A nanobody against a MIP18 family-like domain-containing protein

The surface that this nanobody covers on its target, a MIP18 family-like domain-containing protein, is assembled from strands, helices and loops. One strand presents a tyrosine beside an aspartate and an arginine. A stretch near the C-terminus offers two methionines and an accessible backbone, while the N-terminal region contributes a tryptophan and a glutamate. All structures and binding outcomes described here come from computation, and none has been measured.

Target sequence: MSAPITGGETFSLASESAVVNATWSALSTVYDPELCLDVVSLGLVYDVRGNDTEVHVELTLTTPGCPASESLPAMARAAISEALGNKVAVDVRVVWDPPWSPAMMTETAARSLGFRGR

Starting nanobody sequence: EVQLVESGGGLVQPGGSLTLSCAASGSTFIPNYWAWYRQAPGKKRELVAGIFITGRTEYMDSVKGRFTISRDNAKNSVYLQMNSLRAEDTAVYYCAAGRNRNRGPLYWGQGTLVTVSS

Folding the sequences together gives this model.
Amino acid sequence: MSAPITGGETFSLASESAVVNATWSALSTVYDPELCLDVVSLGLVYDVRGNDTEVHVELTLTTPGCPASESLPAMARAAISEALGNKVAVDVRVVWDPPWSPAMMTETAARSLGFRGR
Amino acid sequence: EVQLVESGGGLVQPGGSLTLSCAASGSTFIPNYWAWYRQAPGKKRELVAGIFITGRTEYMDSVKGRFTISRDNAKNSVYLQMNSLRAEDTAVYYCAAGRNRNRGPLYWGQGTLVTVSS
């Protein structure tokens, strides 16, 4: 019951949010081919930083060395570039710390994959 | 369902310190982003501090150098160490958790009152 919070919608992020917000939206369209869920719901997107001329994404993978997962950084870069156009430099990096675990998925995503709480 | 429970609020003199704690229960979900918000009487709710799953932090200007946000994923908890407290820090403090900063929180706590008064 978080009723006391008025204006609980997203705060304005006008100083940085246009590029960063579009990047998050683009990443929501990038699906892990093995799990059939988007990388944002899977908790694979660790950070997005940017301004009007550049964006940097830190992305992790569910399994190091899995061939199907190795295409995700390229897919993410392509989706972001499509959304932002050629005026914004896009950098997508794979990071491994902290290691990903199913606990990083939203509860809804975990349920859709059968990861219920033990 | 995920529930966030804050603790650690109270009355403190100017220049004093408090540590706020917030724990998530009802799920093993580890949020990508934890944040502390505050709302003083008659004022808009404002983001005080946030911490990403990578450990990167951000702070509102007026609390930089005085407040420190940290997280402990094993305990599914976020903390706010508040030092050098001032009268203007008086507010109800809310913890919040979500997938990313730009989409707003998925979960909110009930709030804990911090009063800084001589």

Residues are numbered sequentially along each chain, without an antibody numbering scheme. In the starting model, all three binding loops of the nanobody take part. In CDR1, Phe29 lies against target Met105 and Thr106, while Ile30 and Asn32 hydrogen-bond to the target backbone. In CDR2, Ile53 and Thr54 meet target Tyr46, and Arg56 forms a salt bridge with target Asp47. CDR3 reaches target Trp24 and Glu16. Each variant is built on and compared with the baseline, the best design up to that point.

The double substitution F29Y/N100R is predicted to improve binding. Binder Tyr29 keeps the phenylalanine's contacts with target Met105 and Thr106 and adds Met104, while Arg100 rests against target Trp24 as the asparagine does. Binder Asn32 also gains contact with target Tyr46. Broader CDR1 packing may contribute, but the effects of the two substitutions cannot be separated. Both enter the baseline.

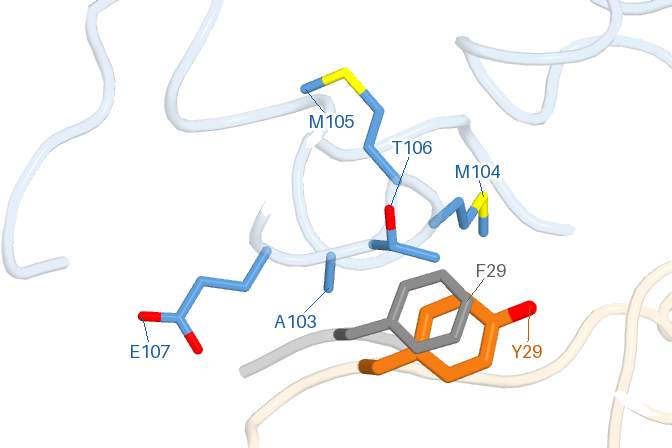
F29Y, with the old side chain in gray, the new one in orange, and target residues Ala103 through Glu107 in blue. Throughout, dashed lines are the polar contacts of just the one model drawn; the text counts only contacts that most of the models share.

G104N, in CDR3, is favored by the calculation and is carried forward. Neither glycine nor asparagine holds a persistent contact with the target, so direct interactions do not explain the gain. The nanobody changes position, and replacing a flexible glycine may alter the shapes available to the loop.

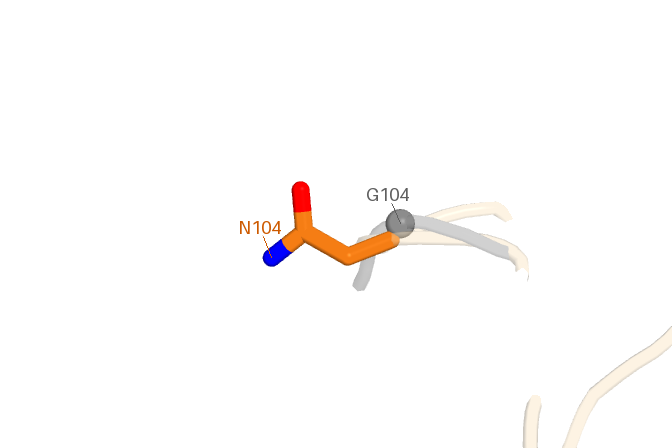
G104N, with the old binder superposed on the new pose and no target residue near enough to draw.

R103L, one residue away, leaves predicted binding about the same and is not retained. The arginine only grazes target Asn21, and after a shift in pose the leucine only grazes target Leu13. A salt bridge that the baseline makes between binder Arg100 and target Glu16 disappears, apparently at little cost.

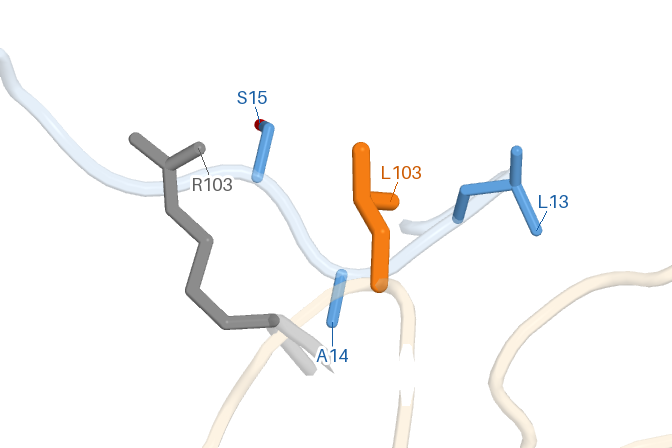
R103L near target Leu13, Ala14 and Ser15, with the old binder superposed on the new pose.

The CDR3 substitution R101G is predicted to impair binding. Binder Arg101 lies against target Leu13 and Glu16 and pairs its positive charge with the glutamate, whereas glycine makes only marginal contacts. The pose moves, and binder Arg100 loses its hydrogen bond to target Asn21 and its packing against Trp24. A new backbone hydrogen bond from Arg100 to Trp24, and contact between binder Leu106 and target Thr106, appear not to compensate. Arg101 stays, probably valuable for both its reach and its charge.

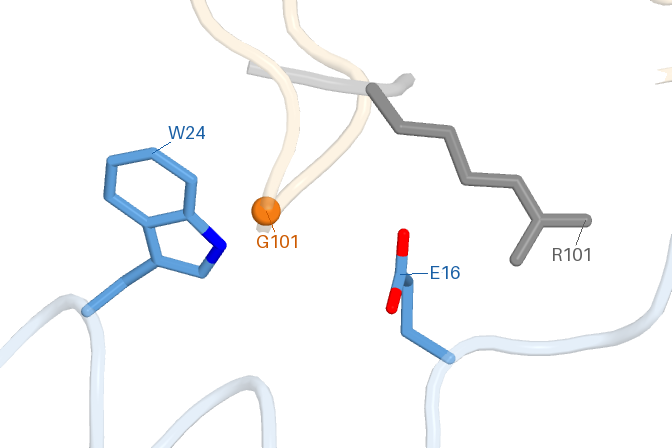
R101G with target Glu16 and Trp24, the old binder overlaid on the new pose.

With T57E, in CDR2, the prediction is essentially unchanged, and the baseline stands. Threonine brushes target Gly7, Gly8 and Thr10, and glutamate finds no lasting partner. An added charge seems tolerable at this margin of the interface.

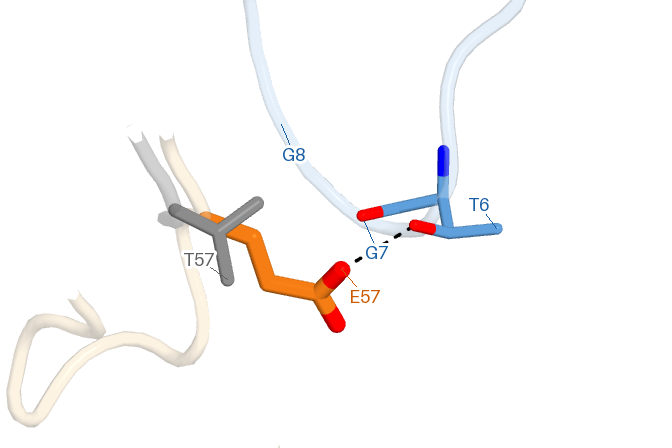
T57E beside target Thr6, Gly7 and Gly8.

L106H, near the end of CDR3, is neither favored nor disfavored and is set aside. Histidine gives up the leucine's slight contact with target Thr106. The pose shifts and binder Arg100 again loses its salt bridge to target Glu16, a further sign that this ion pair is dispensable.

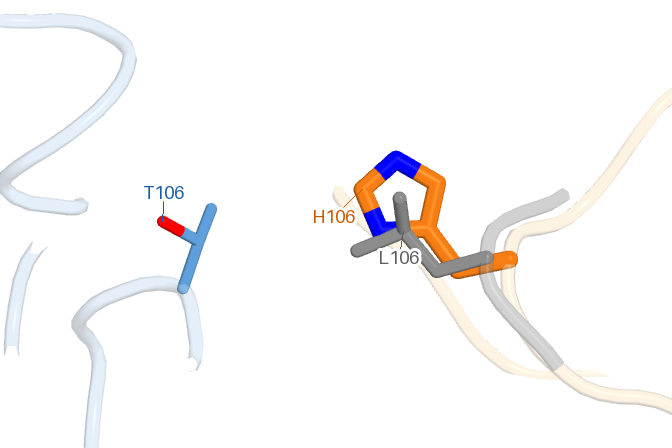
Binder substitution L106H beside target Thr106.

T57P makes no appreciable difference to predicted binding, so threonine remains. Proline has no stable contact with the target, and the nanobody settles somewhat differently. Since proline removes a backbone hydrogen-bond donor as well as the hydroxyl, neither group appears important to recognition here.

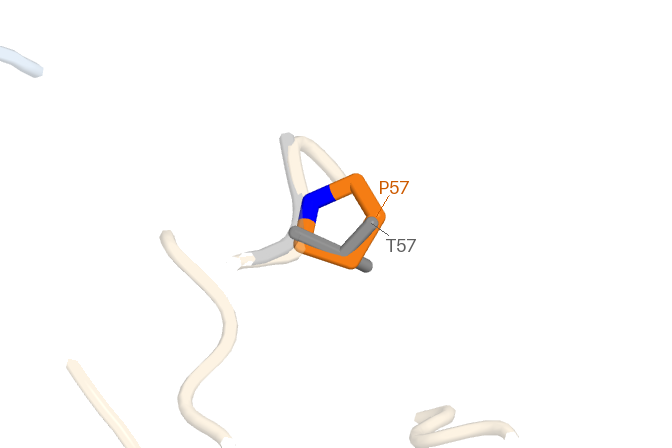
T57P, with the old binder overlaid on the new pose and no target residue within drawing distance.

R56Y, also in CDR2, is strongly disfavored by the calculation. In the baseline, Arg56 forms its salt bridge with target Asp47 while lying against target Arg49, despite their like charges. With tyrosine, the nanobody cannot be placed reliably on the target at all. The likely reason is that a neutral ring cannot replace a flexible cation paired with the aspartate. Arginine is kept.

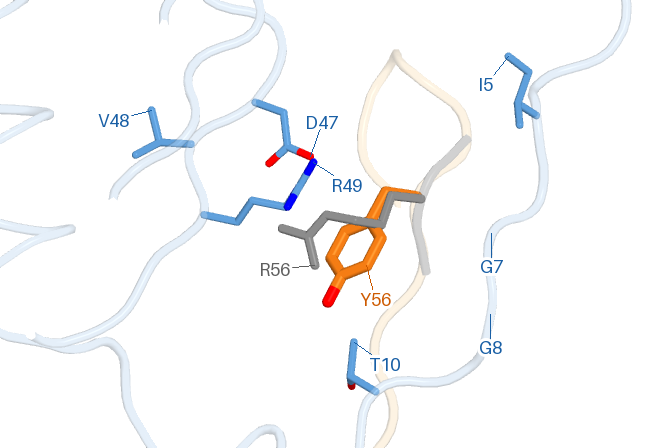
R56Y superposed on the earlier design's pose, with target Asp47, Val48, Arg49 and several N-terminal residues.

The variant E58R/L106T is predicted to impair binding severely and is discarded. Binder Glu58 lies against target Leu13 in the baseline, but neither new side chain holds a contact. In the altered pose, binder Arg101 no longer packs against target Glu16, and binder Arg56 gains a salt bridge to the target's own Glu58. Reversing a charge is the larger chemical change, yet neither substitution is tested alone, so the loss belongs to the pair.

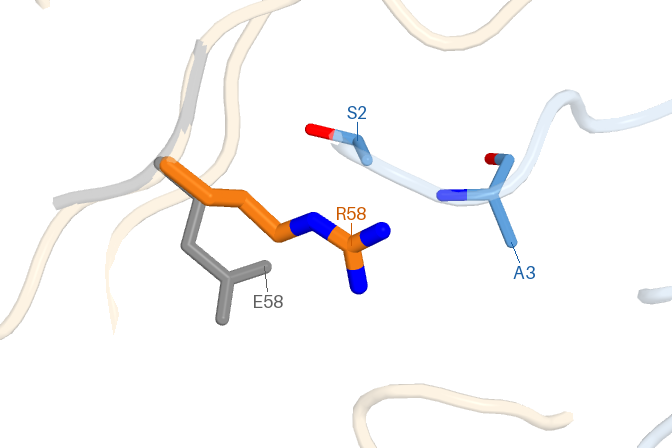
E58R near target Ser2 and Ala3, with the old binder superposed on the new pose.

F52S, in CDR2, is disfavored, and the baseline is unchanged. The phenylalanine ring rests on target Asp47, whereas the small serine scarcely reaches it or its neighbor Tyr46. The nanobody moves, bringing its Tyr37 and Trp108 against target Phe11 and its Thr54 into a hydrogen bond with target Glu58. These additions seem a poor exchange for the ring's broad packing surface.

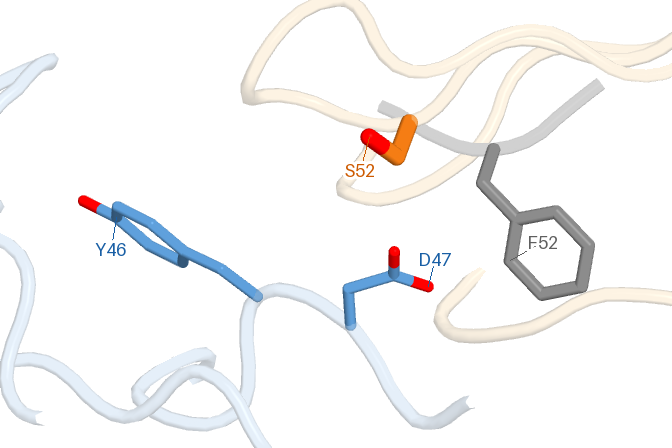
F52S with target Tyr46 and Asp47.

For R56S/Y59D, the calculation predicts a large loss of binding, and neither substitution is kept. The pose shifts, Ser56 lacks the arginine's contacts with target Asp47 and Arg49, and Asp59 lacks the tyrosine's glancing contacts with target Thr10, Ser12 and Leu13. The result is consistent with the need for arginine suggested by R56Y, although Y59D may share responsibility.

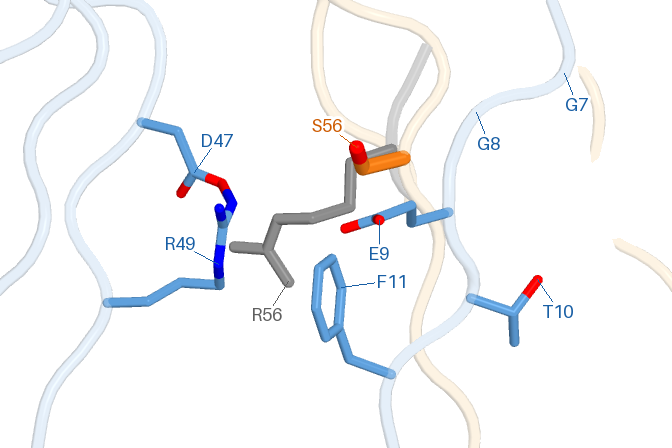
R56S with target Asp47, Arg49 and the stretch from Gly7 to Phe11.

N32T/R100G, which alters CDR1 and CDR3 together, comes out about level with the baseline and is not adopted. Threonine loses the asparagine's hydrogen bond to the backbone of target Val45. Glycine loses the arginine's bonds to target Glu16 and Asn21 and most of its contact with Trp24. The contacts do not explain why so much can go unpenalized. One possibility is that exposed polar groups gain little by trading water for a protein partner.

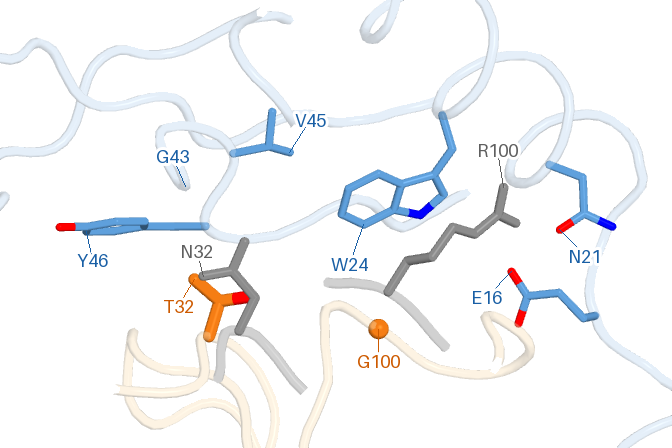
N32T/R100G with target Glu16, Asn21, Trp24, Gly43, Val45 and Tyr46.

F52Y is predicted to improve binding and joins the baseline. Tyrosine lies on target Asp47 just as phenylalanine does, while the pose adjusts and binder Arg100 gives up its salt bridge with target Glu16. Taken with F52S, this suggests that the site prefers an aromatic ring. The hydroxyl may suit the polar surroundings, although no new hydrogen bond is seen to account for the gain.

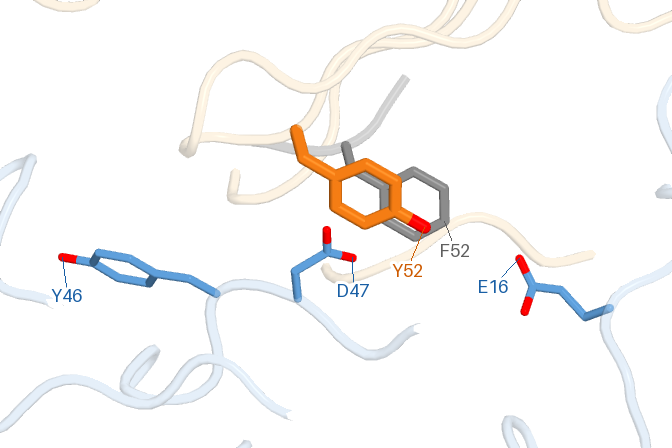
F52Y with target Glu16, Tyr46 and Asp47.

The calculation is indifferent to L106N, and leucine stays. Like histidine, asparagine fails to keep the faint contact with target Thr106. Two polar replacements with no clear effect imply that a hydrophobic side chain adds little at this position.

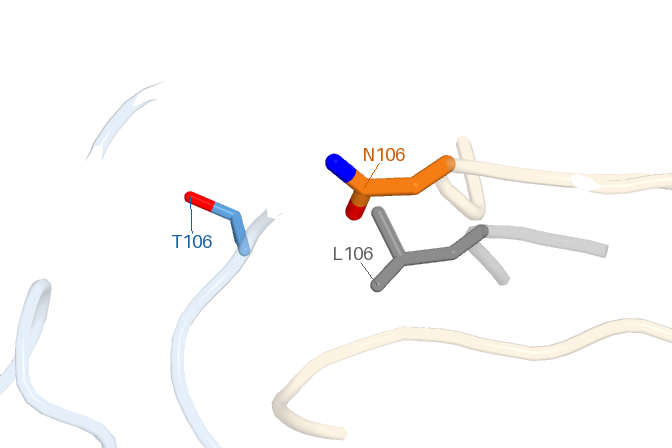
Binder substitution L106N beside target Thr106.

T54L, in CDR2, is favored and becomes part of the baseline. Leucine preserves the threonine's contact with target Tyr46 and extends to target Glu58. As the pose shifts, binder Asn32 regains a hydrogen bond to the backbone of target Val45, and binder Ile53 loses contact with target Met104. The longer nonpolar side chain plausibly covers more of the strand surface, where even a glutamate offers methylene groups for packing.

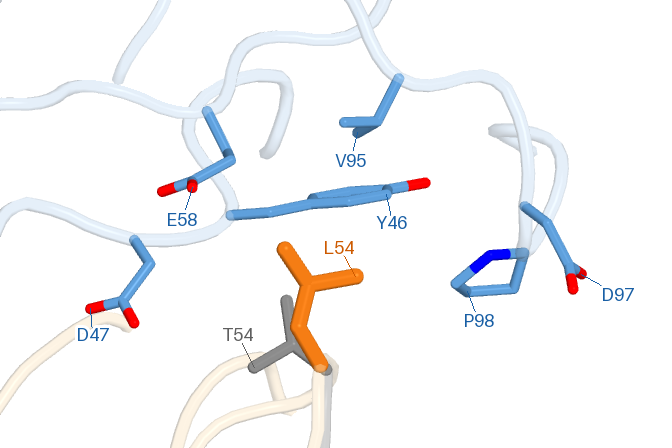
T54L among target Tyr46, Asp47, Glu58, Val95, Asp97 and Pro98.

Y52E is predicted to impair binding greatly, so tyrosine is retained. The variant has no dependable bound arrangement from which to read new contacts. Glutamate removes the ring that covers target Asp47 and would put a negative charge beside that carboxylate. Repulsion added to lost packing could explain why the penalty is larger than for serine.

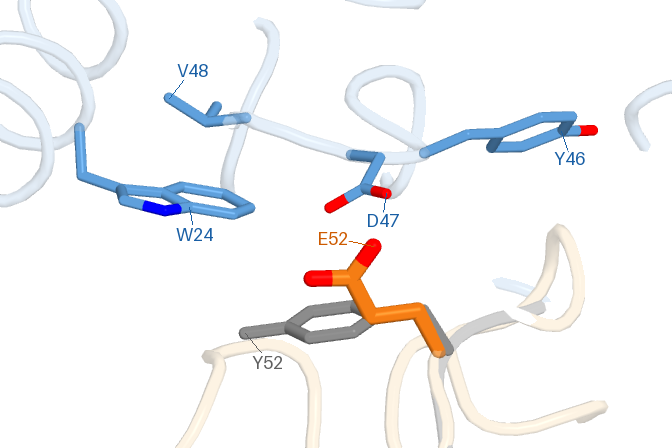
Y52E superposed on the earlier design's pose, with target Trp24, Tyr46, Asp47 and Val48.

Y107W, at the end of CDR3, is disfavored by the calculation and is left out. Tyrosine only skims target Thr106 and Glu107, whereas tryptophan makes fuller contact with Thr106. The contacts offer no reason for the decline, which shows that more packing does not by itself make a better design.

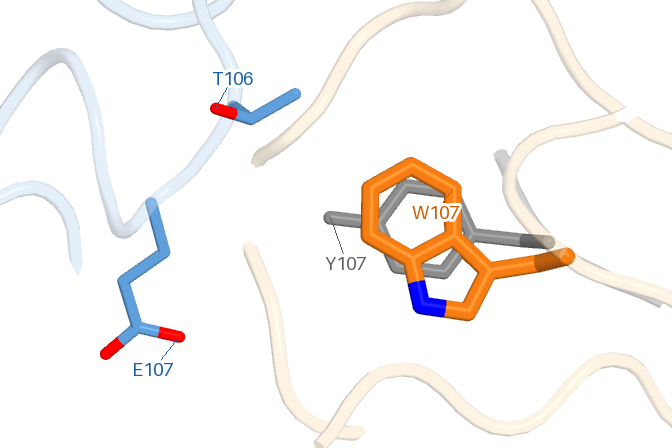
Binder substitution Y107W beside target Thr106 and Glu107.

The best design overall is F29Y/F52Y/T54L/N100R/G104N. It is predicted to bind far better than the starting nanobody, and its interface is modelled with confidence.

Final nanobody sequence: EVQLVESGGGLVQPGGSLTLSCAASGSTYIPNYWAWYRQAPGKKRELVAGIYILGRTEYMDSVKGRFTISRDNAKNSVYLQMNSLRAEDTAVYYCAAGRRRNRNPLYWGQGTLVTVSS

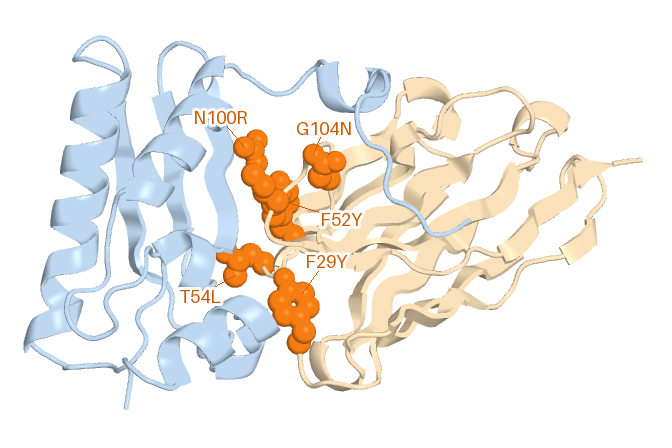
The final complex, with the target in pale blue, the binder in pale orange, and side chains that differ from the start as orange spheres.

The predictions favor a binder whose CDR2 fits closely around target Tyr46 and Asp47. That means arginine at binder position 56 to pair with the aspartate, an aromatic ring at 52 with tyrosine preferred, and leucine at 54 to span target Tyr46 and Glu58. In CDR3, they favor arginine at 101 against target Leu13 and Glu16. The final model also places binder Tyr29 on target Met104 to Thr106, Ile53 on target Tyr46 and Pro98, and Ile30, Asn32 and Arg99 in hydrogen bonds with the target backbone, although their individual contributions are not isolated. Asparagine is preferred to glycine at binder position 104, apparently for indirect reasons.

The calculations disfavor a small or acidic residue at binder position 52, loss of arginine at 56 or 101, tryptophan at 107, and the combination E58R/L106T. Peripheral binder positions 57, 103 and 106 accept the single substitutions tried, with no predicted gain.